# Designing an antibody Fv against Shewanella FliT

This site on FliT, the Shewanella flagellar chaperone for FliD, poses a problem of mixed chemistry. Its largely helical surface sets acidic and basic side chains around a few hydrophobic ones, and a binder has to compensate for the water it strips from them. All structures and binding outcomes here are predictions from modeled complexes, not measurements.

Target sequence: MVEVGVNEYINLLDDINSKALLVLDKINSVSAEDELSSSLVQELHELIEKRATLLQALVSDDDFTDREALEHQLILSQRLTVKSKKVLSHRLSLLHSNTAAKRQIKAYQAIESNR

Starting design: VH: DVQLQESGPSLVKPSQTLSLTCSVTGDSIRGRISSWIRKFPGNRLEYMGYVNRKGTTEYNPSLKSRISITRDTSKNQYYLDLNSVTTEDTATYYCANTFLPYWGQGTLVTVSA VL: DIVLTQSPATLSVTPGNSVSLSCRASQSISNLLHWYQQKSHESPRLLIKFASTLESGIPSRFSGSGSGTDFTLSINSVETEDFGMYFCQQSLEAIYTFGGGTKLEIK

This is the structural model for those sequences.
């Protein structure tokens, strides 16, 4: 008899969540202007979408009887969302600051050339 | 009907190890998070840590060097070991399963000379 | 560390009246805030999950609201069985933290 409390969809969801968290750590470890950073952001979005699709399939499945496992996955999804928003917002802030710094350098260069 | 029952000593001397058992009936711990939570005099609650279905543990940093949570899925039991206790460890200890805790009955442990 | 601050510490109410209990988080926790009731000589019981979702078997006079940092548990027409302690709990971090509690007592 199959044991209650273990679901292969739960294993897949946990694996994708772990991969998404690793990608988030990598985004934090590279320069926001690095081409790798944009590639990692795309990978993160794909992992989040894949996880959302699997979670929807689980909600629709007859294994609905394990409500506590489902609630666990909902908490993990919300944690991932919160962390993703924080990381991506920080990345955007860094990109904005770099643009402002470039404007200041250009202004200094213009002043020096008029001398 | 899921039931969690804490068992172990009600009195422990300072510097000893506090060892508690959570016995679970009505559901298997194999697929669940198994955690310990304590309530101090004055109603402050502290989440102590957990062991998950893969056997991975995470502990409250305030307890990290002193705490061990283990389980025996064949007995449907899990355990708390808290080393080097002091009177500040006097509390009601609850076992809990599920990710949003479903709590056991609780057991008062007093640490006194 | 995510600190949850509950207020008031004690709330005295006459049965039949309505009350609101506050929980404020030290940082945004989205909707990952849950409410528990603990009556004398009992273990805590989950009332509200995800800020506003009523747990199965809990009377509809209980409701929750809020998101981010400010959360409220409301009890419409308090009954004598509702007296006891109320705790909020965050699940954003894996090591949960709890509020200091609100004692609901008869006026």
């Amino acid at each position: 008899m199959v044991e209650v409390g273990v679901n292969e969809y739960i294993n897949l969801l946990d694996d994708i969540n772990s991969k998404a968290l690793l990608v988030l750590d990598k985004i934090n470890s590279v320069s926001a202007e690095d081409e790798l950073s944009s590639s990692l952001v795309q990978e993160l979005h794909e992992l989040i979408e894949k996880r959302a699709t699997l979670l929807q399939a689980l909600v629709s499945d007859d294994d609905f009887t394990d409500r506590e496992a489902l609630e666990h996955q909902l908490i993990l999804s919300q944690r991932l969302t919160v962390k993703s928003k924080k990381v991506l917002s920080h990345r955007l802030s860094l990109l904005h600051s770099n643009t402002a710094a470039k404007r200041q350098i250009k202004a200094y260069q213009a002043i020096e050339s008029n001398r | 009907d899921v039931q969690l029952q804490e068992s172990g000593p009600s009195l422990v001397k300072p510097s000893q190890t506090l060892s508690l058992t959570c016995s679970v009936t009505g559901d298997s711990i194999r697929g669940r998070i198994s955690s310990w939570i304590r309530k101090f005099p004055g109603n402050r609650l502290e989440y102590m840590g957990y062991v998950n279905r893969k056997g991975t543990t995470e502990y409250n940093p305030s307890l990290k060097s002193r705490i061990s949570i283990t389980r025996d899925t064949s007995k449907n039991q899990y355990y708390l070991d808290l080393n080097s206790v002091t009177t500040e460890d006097t509390a009601t200890y609850y076992c809990a399963n599920t990710f949003l805790p479903y709590w056991g009955q609780g057991t008062l442990v007093t640490v006194s000379a | 560390d995510i600190v949850l601050t509950q207020s008031p510490a004690t709330l005295s109410v006459t049965p039949g009246n309505s009350v609101s209990l506050s929980c404020r988080a030290s940082q945004s926790i989205s909707n990952l805030l849950h409410w528990y009731q603990q009556k004398s000589h009992e273990s805590p019981r989950l009332l509200i999950k995800f800020a506003s979702t009523l747990e199965s078997g809990i009377p509809s006079r209980f409701s929750g609201s809020g998101s981010g940092t400010d959360f409220t548990l409301s009890i419409n027409s308090v009954e004598t069985e509702d007296f006891g302690m109320y705790f909020c709990q965050q699940s954003l971090e894996a090591i949960y933290t709890f509020g200091g509690g609100t004692k609901l007592e008869i006026k």

HC and LC mark the binder's heavy and light chains, and residues without either label belong to FliT. Numbering runs sequentially along each chain.

In the starting model, HC Arg32, HC Arg53, HC Lys54 and LC Lys49 form salt bridges with Asp66, Asp14, Asp15 and Glu71, respectively. Hydrophobic side chains from both chains gather around Ile75, and the CDR-L3 backbone hydrogen-bonds to Arg79.

## 1. LC p.Asn31Arg + LC p.Leu92Ile

Per the model, binding after these mutations falls far below that of the starting design. LC Asn31 in CDR-L1 only grazes Gln78, while LC Leu92 in CDR-L3 rests against Val82 and hydrogen-bonds to Arg79 through its backbone. The variant has no reliable pose. An added positive charge near Arg79 or a β-branched residue in CDR-L3 could be responsible.

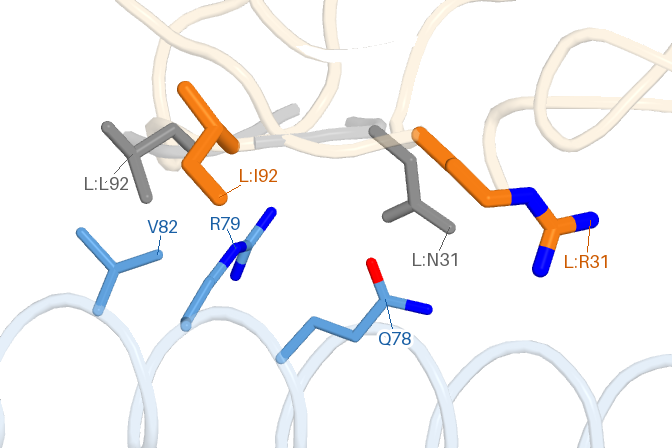
LC p.Asn31Arg + LC p.Leu92Ile, with old side chains in gray, new ones in orange, and FliT Gln78, Arg79 and Val82 in blue. These views use one predicted model apiece and draw its polar contacts as dashes; the text counts only contacts that most of the models share.

## 2. LC p.Ser91Gln + LC p.Glu93Trp

The complex bearing this pair is likely much looser than the starting one. In CDR-L3, LC Ser91 makes a backbone hydrogen bond to Arg79, which LC Glu93 just brushes. Both replacements add bulk and may distort the loop, but the model cannot place the variant well enough to tell.

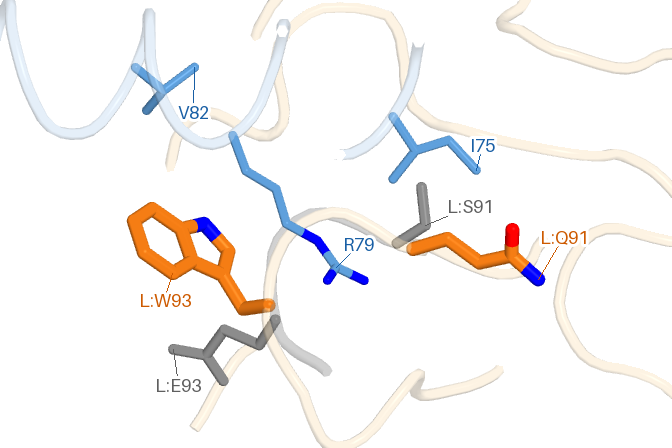
LC p.Ser91Gln + LC p.Glu93Trp, overlaid on the earlier pose beside Ile75, Arg79 and Val82.

## 3. LC p.Ser30Ala + LC p.Leu32Asn

The predicted direction for binding is steeply downward. LC Ser30 lies at the fringe of Gln78 and Val82, whereas LC Leu32 nestles against Ile75, Gln78 and Arg79. No dependable pose emerges. Replacing that leucine with a polar amide seems the likelier cause, although it is not tested alone.

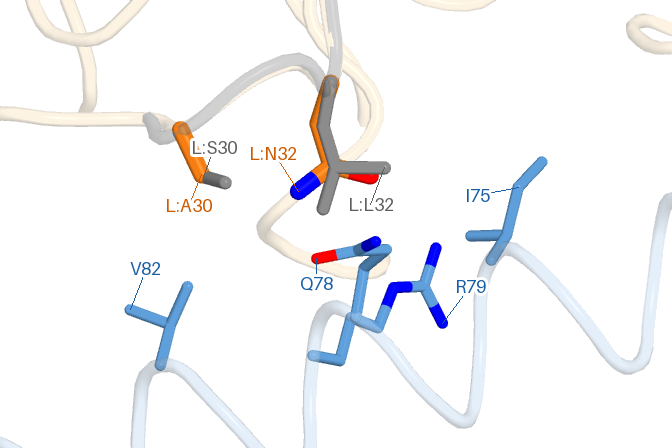
LC p.Ser30Ala + LC p.Leu32Asn, overlaid on the earlier pose beside Ile75, Gln78, Arg79 and Val82.

## 4. HC p.Arg30Tyr + HC p.Thr98Arg

Modeled binding drops sharply relative to the starting design. HC Arg30 in CDR-H1 has no lasting contact with FliT, and HC Thr98 in CDR-H3 leans on Glu68. An arginine beside a glutamate looks attractive, yet the variant fails to dock convincingly. The long side chain may not fit, or the CDR-H1 mutation may act indirectly.

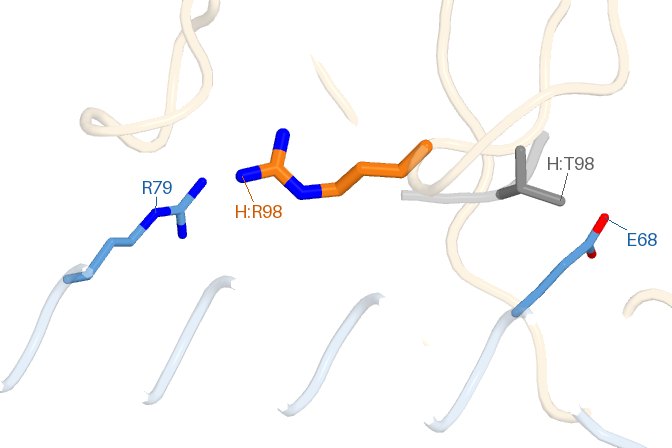
HC p.Thr98Arg, overlaid on the earlier pose with Glu68 and Arg79.

## 5. HC p.Leu100Lys + LC p.Asn31Ser

This complex is likely far looser than the starting one. HC Leu100 in CDR-H3 sits against Ile75, while LC Asn31 hardly reaches Gln78. The new contacts are too uncertain to read, but bringing a charged lysine to a hydrophobic spot plausibly carries a desolvation cost.

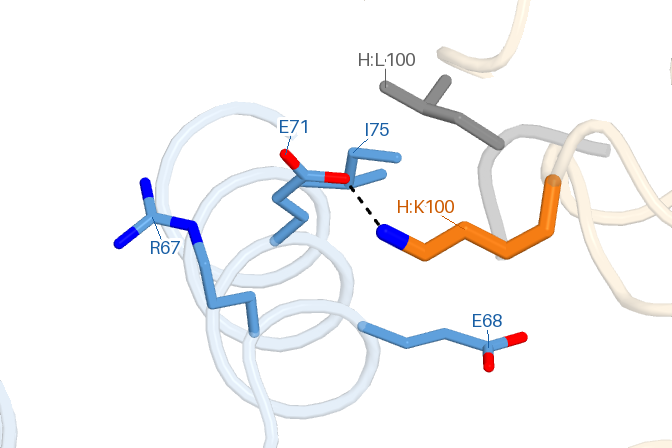
HC p.Leu100Lys with Arg67, Glu68, Glu71 and Ile75.

## 6. LC p.Ser91His

For this single mutation, predicted binding heads strongly downward. The serine's hydrogen bond to Arg79 uses the backbone, which histidine also offers, yet the model no longer settles on a pose. The side chain may therefore influence how CDR-L3 presents that backbone.

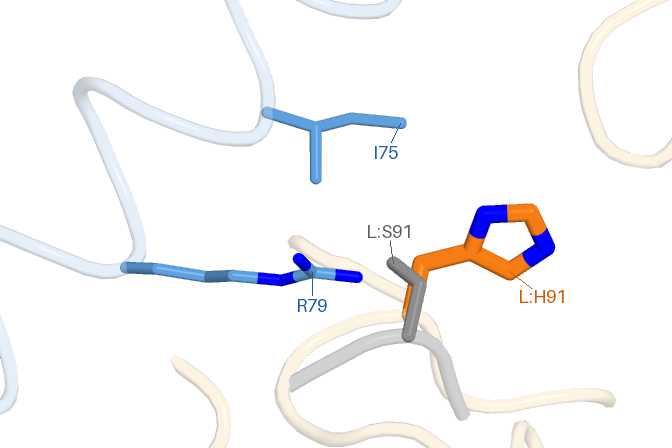
LC p.Ser91His with Ile75 and Arg79.

## 7. LC p.Leu92Met + LC p.Ala94Pro

Per the model, binding stays about level, and the starting design remains the best design so far. LC Met92 keeps the leucine's backbone bond to Arg79 and its contact with Val82, and also lies against Arg79. LC Pro94, like the alanine, only skims Arg79.

Elsewhere, HC Ile33 meets His72, LC Phe50 meets Glu71, and LC Glu55 pairs with Arg67. Meanwhile HC Phe99 leaves Arg79 and HC Leu100 leaves Ile75, so gains and losses may cancel.

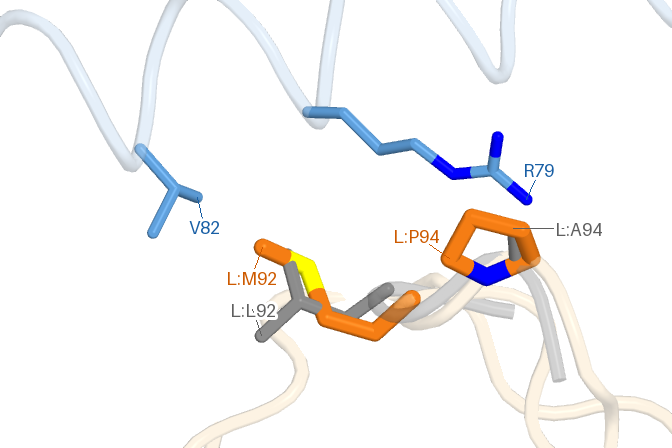
LC p.Leu92Met + LC p.Ala94Pro with Arg79 and Val82.

## 8. HC p.Arg32Gly + LC p.Ser30Tyr

The complex is expected to be much looser than with the starting design. Glycine removes the CDR-H1 side chain that pairs with Asp66 and rests on Glu68, while tyrosine puts a large ring near Gln78 and Val82. The lost salt bridge is a reasonable suspect, but the pose is unresolved and either mutation could contribute.

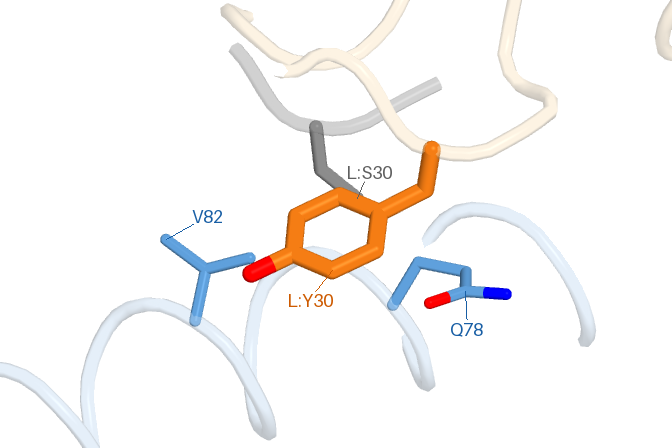
LC p.Ser30Tyr with Gln78 and Val82.

## 9. LC p.Lys49Met + LC p.Leu92Phe

The computed direction for binding is sharply downward. LC Lys49, a framework residue, sits near the like-charged Arg67 but also lies against Glu71 and forms a salt bridge with it. Methionine gives up that attraction along with any repulsion, and phenylalanine at LC 92 may crowd Val82. Without a trustworthy pose, both explanations remain open.

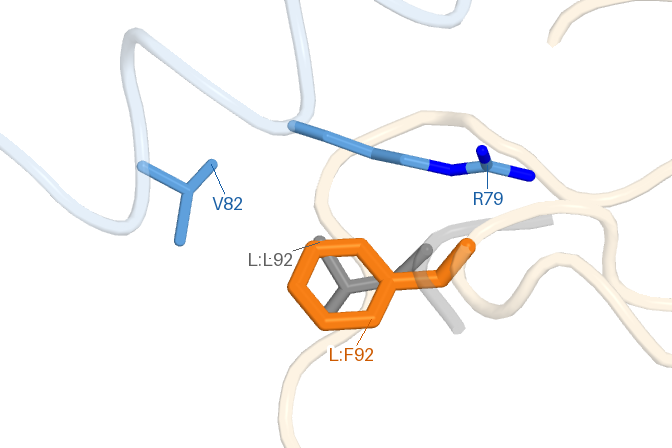
LC p.Leu92Phe with Arg79 and Val82.

## 10. LC p.Asn31Thr

Modeled binding moves neither clearly up nor down, so the mutation is not kept. Where asparagine only grazes Gln78, threonine hydrogen-bonds to it through both backbone and side chain. LC Phe50 also gains Leu74, and HC Phe99 trades Ile75 for Glu68. However, HC Arg53 loses its hydrogen bond to Asn11 and HC Lys54 its salt bridge with Asp15, which may offset the local gain.

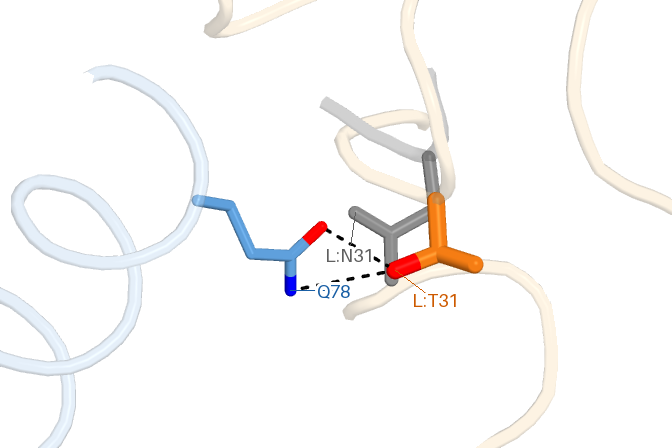
LC p.Asn31Thr with Gln78.

## 11. HC p.Pro101Arg + LC p.Ala94Asp

The complex is likely tighter than the starting one, and this variant becomes the best design so far. HC Pro101 in CDR-H3 has no stable contact with FliT, but arginine forms salt bridges with Glu68 and Glu71. LC Asp94 turns the alanine's glancing contact with Arg79 into a salt bridge.

Nearby, HC Asn97 gains a hydrogen bond to Glu68, HC Ile33 reaches His72, and HC Thr98 shifts from Glu68 to His72. HC Phe99 releases His72 and Arg79. Matching charges from underused positions probably explains the gain, though each mutation's share is unknown.

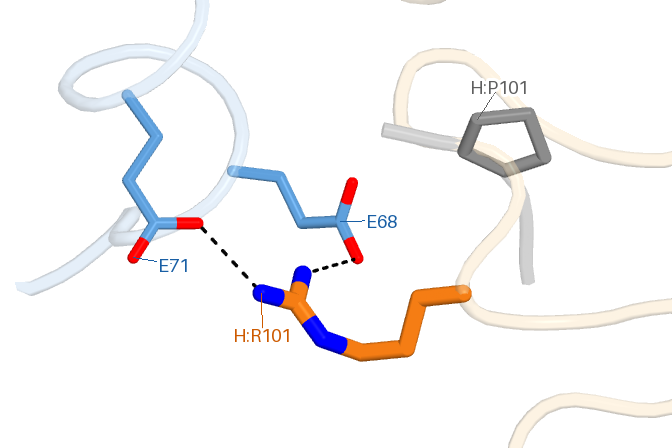
HC p.Pro101Arg with Glu68 and Glu71.

## 12. LC p.Tyr96Trp

Against variant 11, predicted binding goes steeply downward. Tyrosine and tryptophan at this CDR-L3 position both make only marginal contact with Arg79, so the contacts do not explain the loss. The tyrosine stays.

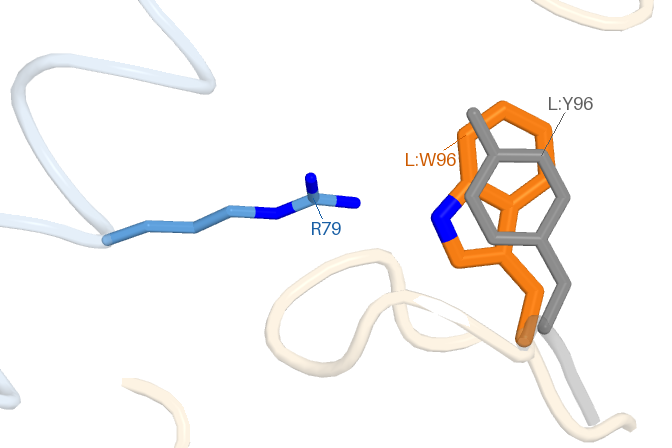
LC p.Tyr96Trp with Arg79.

## 13. LC p.Ser30Asn + LC p.Ser91Arg

Per the model, binding declines relative to variant 11, which is retained. In that design, LC Ser30 both rests on and hydrogen-bonds to Gln78. Asparagine keeps the bond but leans on Val82 instead. LC Arg91 preserves the backbone bond to Arg79 and adds contact with Ile75, and LC Phe50 gains Leu74. The cost may come from placing a positive charge near Arg79, or from HC Lys54 losing its salt bridge with Asp15.

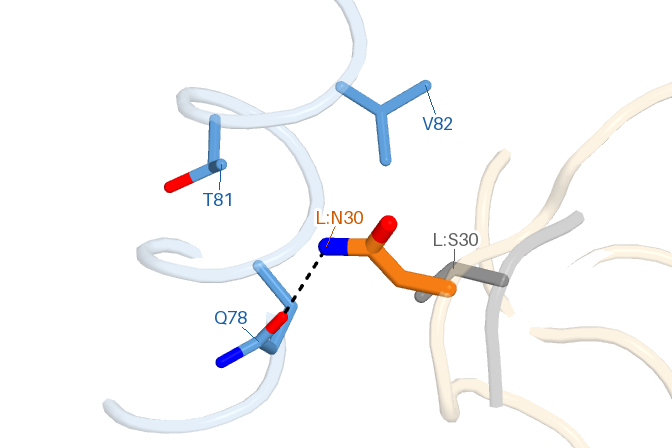
LC p.Ser30Asn with Gln78, Thr81 and Val82.

## 14. HC p.Phe99Asn

The complex is predicted to be tighter than with variant 11, and the mutation is carried forward. By this stage, HC Phe99 packs only against Ile75. Asparagine instead hydrogen-bonds to the backbone and side chain of Glu68. LC Ser91 picks up contact with Ile75, while HC Arg32 no longer rests on Glu68. A small hydrogen-bond donor appears to suit this acidic neighborhood better than a partly engaged ring.

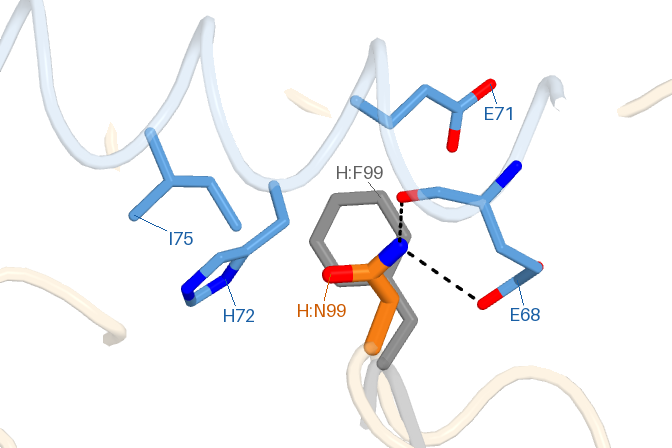
HC p.Phe99Asn with Glu68, Glu71, His72 and Ile75.

## 15. HC p.Lys54Arg + LC p.Ser30Gly

Relative to variant 14, the predicted direction is upward, and both mutations are kept. HC Lys54 in CDR-H2 scarcely reaches Asp15 in that design, and arginine restores the salt bridge. LC Gly30 gives up the serine's contacts with Gln78 and merely brushes Val82.

LC Gln27 and the backbone of LC Ser28 now hydrogen-bond to Lys86, and LC Leu92 meets Lys83, although LC Ser91 leaves Ile75. Arginine's reach and glycine's flexibility may both help, but neither is tested alone.

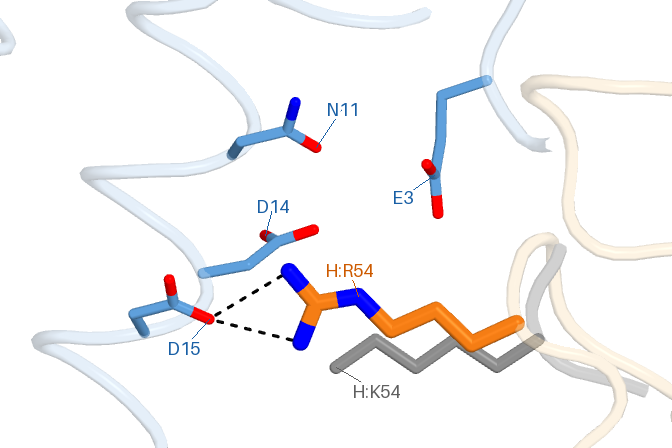
HC p.Lys54Arg with Glu3, Asn11, Asp14 and Asp15.

## The final design

Variant 15 is the best overall and is predicted to bind far better than the starting design. It carries HC p.Lys54Arg + HC p.Phe99Asn + HC p.Pro101Arg + LC p.Ser30Gly + LC p.Ala94Asp.

Final sequences: VH: DVQLQESGPSLVKPSQTLSLTCSVTGDSIRGRISSWIRKFPGNRLEYMGYVNRRGTTEYNPSLKSRISITRDTSKNQYYLDLNSVTTEDTATYYCANTNLRYWGQGTLVTVSA VL: DIVLTQSPATLSVTPGNSVSLSCRASQSIGNLLHWYQQKSHESPRLLIKFASTLESGIPSRFSGSGSGTDFTLSINSVETEDFGMYFCQQSLEDIYTFGGGTKLEIK

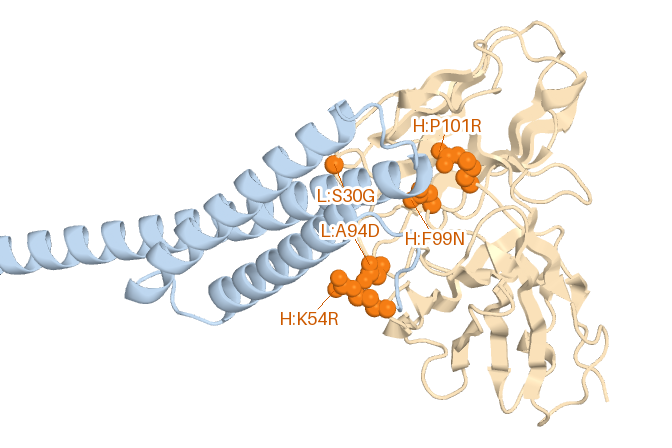
The final complex, with FliT in pale blue, the binder in pale orange, and side chains that differ from the start as orange spheres.

## What FliT wants from a binder

The predictions favor complementary charges around a compact hydrophobic center. On the acidic side, that means arginines at HC 32 for Asp66, HC 53 for Asp14, HC 54 for Asp15, and HC 101 for Glu68 and Glu71. LC Lys49 also pairs with Glu71, and asparagines at HC 97 and HC 99 hydrogen-bond to Glu68.

On the basic side, the models favor LC Asp94 facing Arg79 and LC Glu93 facing Lys83, with the backbone of LC 91 and LC 92 holding Arg79 and polar CDR-L1 groups reaching Lys86. The nonpolar LC Leu32, LC Phe50 and LC Leu92 together cover Leu74, Ile75 and Val82.

The clearest things to avoid are histidine at LC 91 and tryptophan at LC 96, each of which alone greatly weakens predicted binding. Paired mutations argue less firmly against other large residues at LC 91, removing the charge at HC 32 or LC 49, a polar residue at LC 32, and positive charges at HC 98 or HC 100. Throughout, the predictions favor new contacts that leave the salt bridges elsewhere in the interface intact.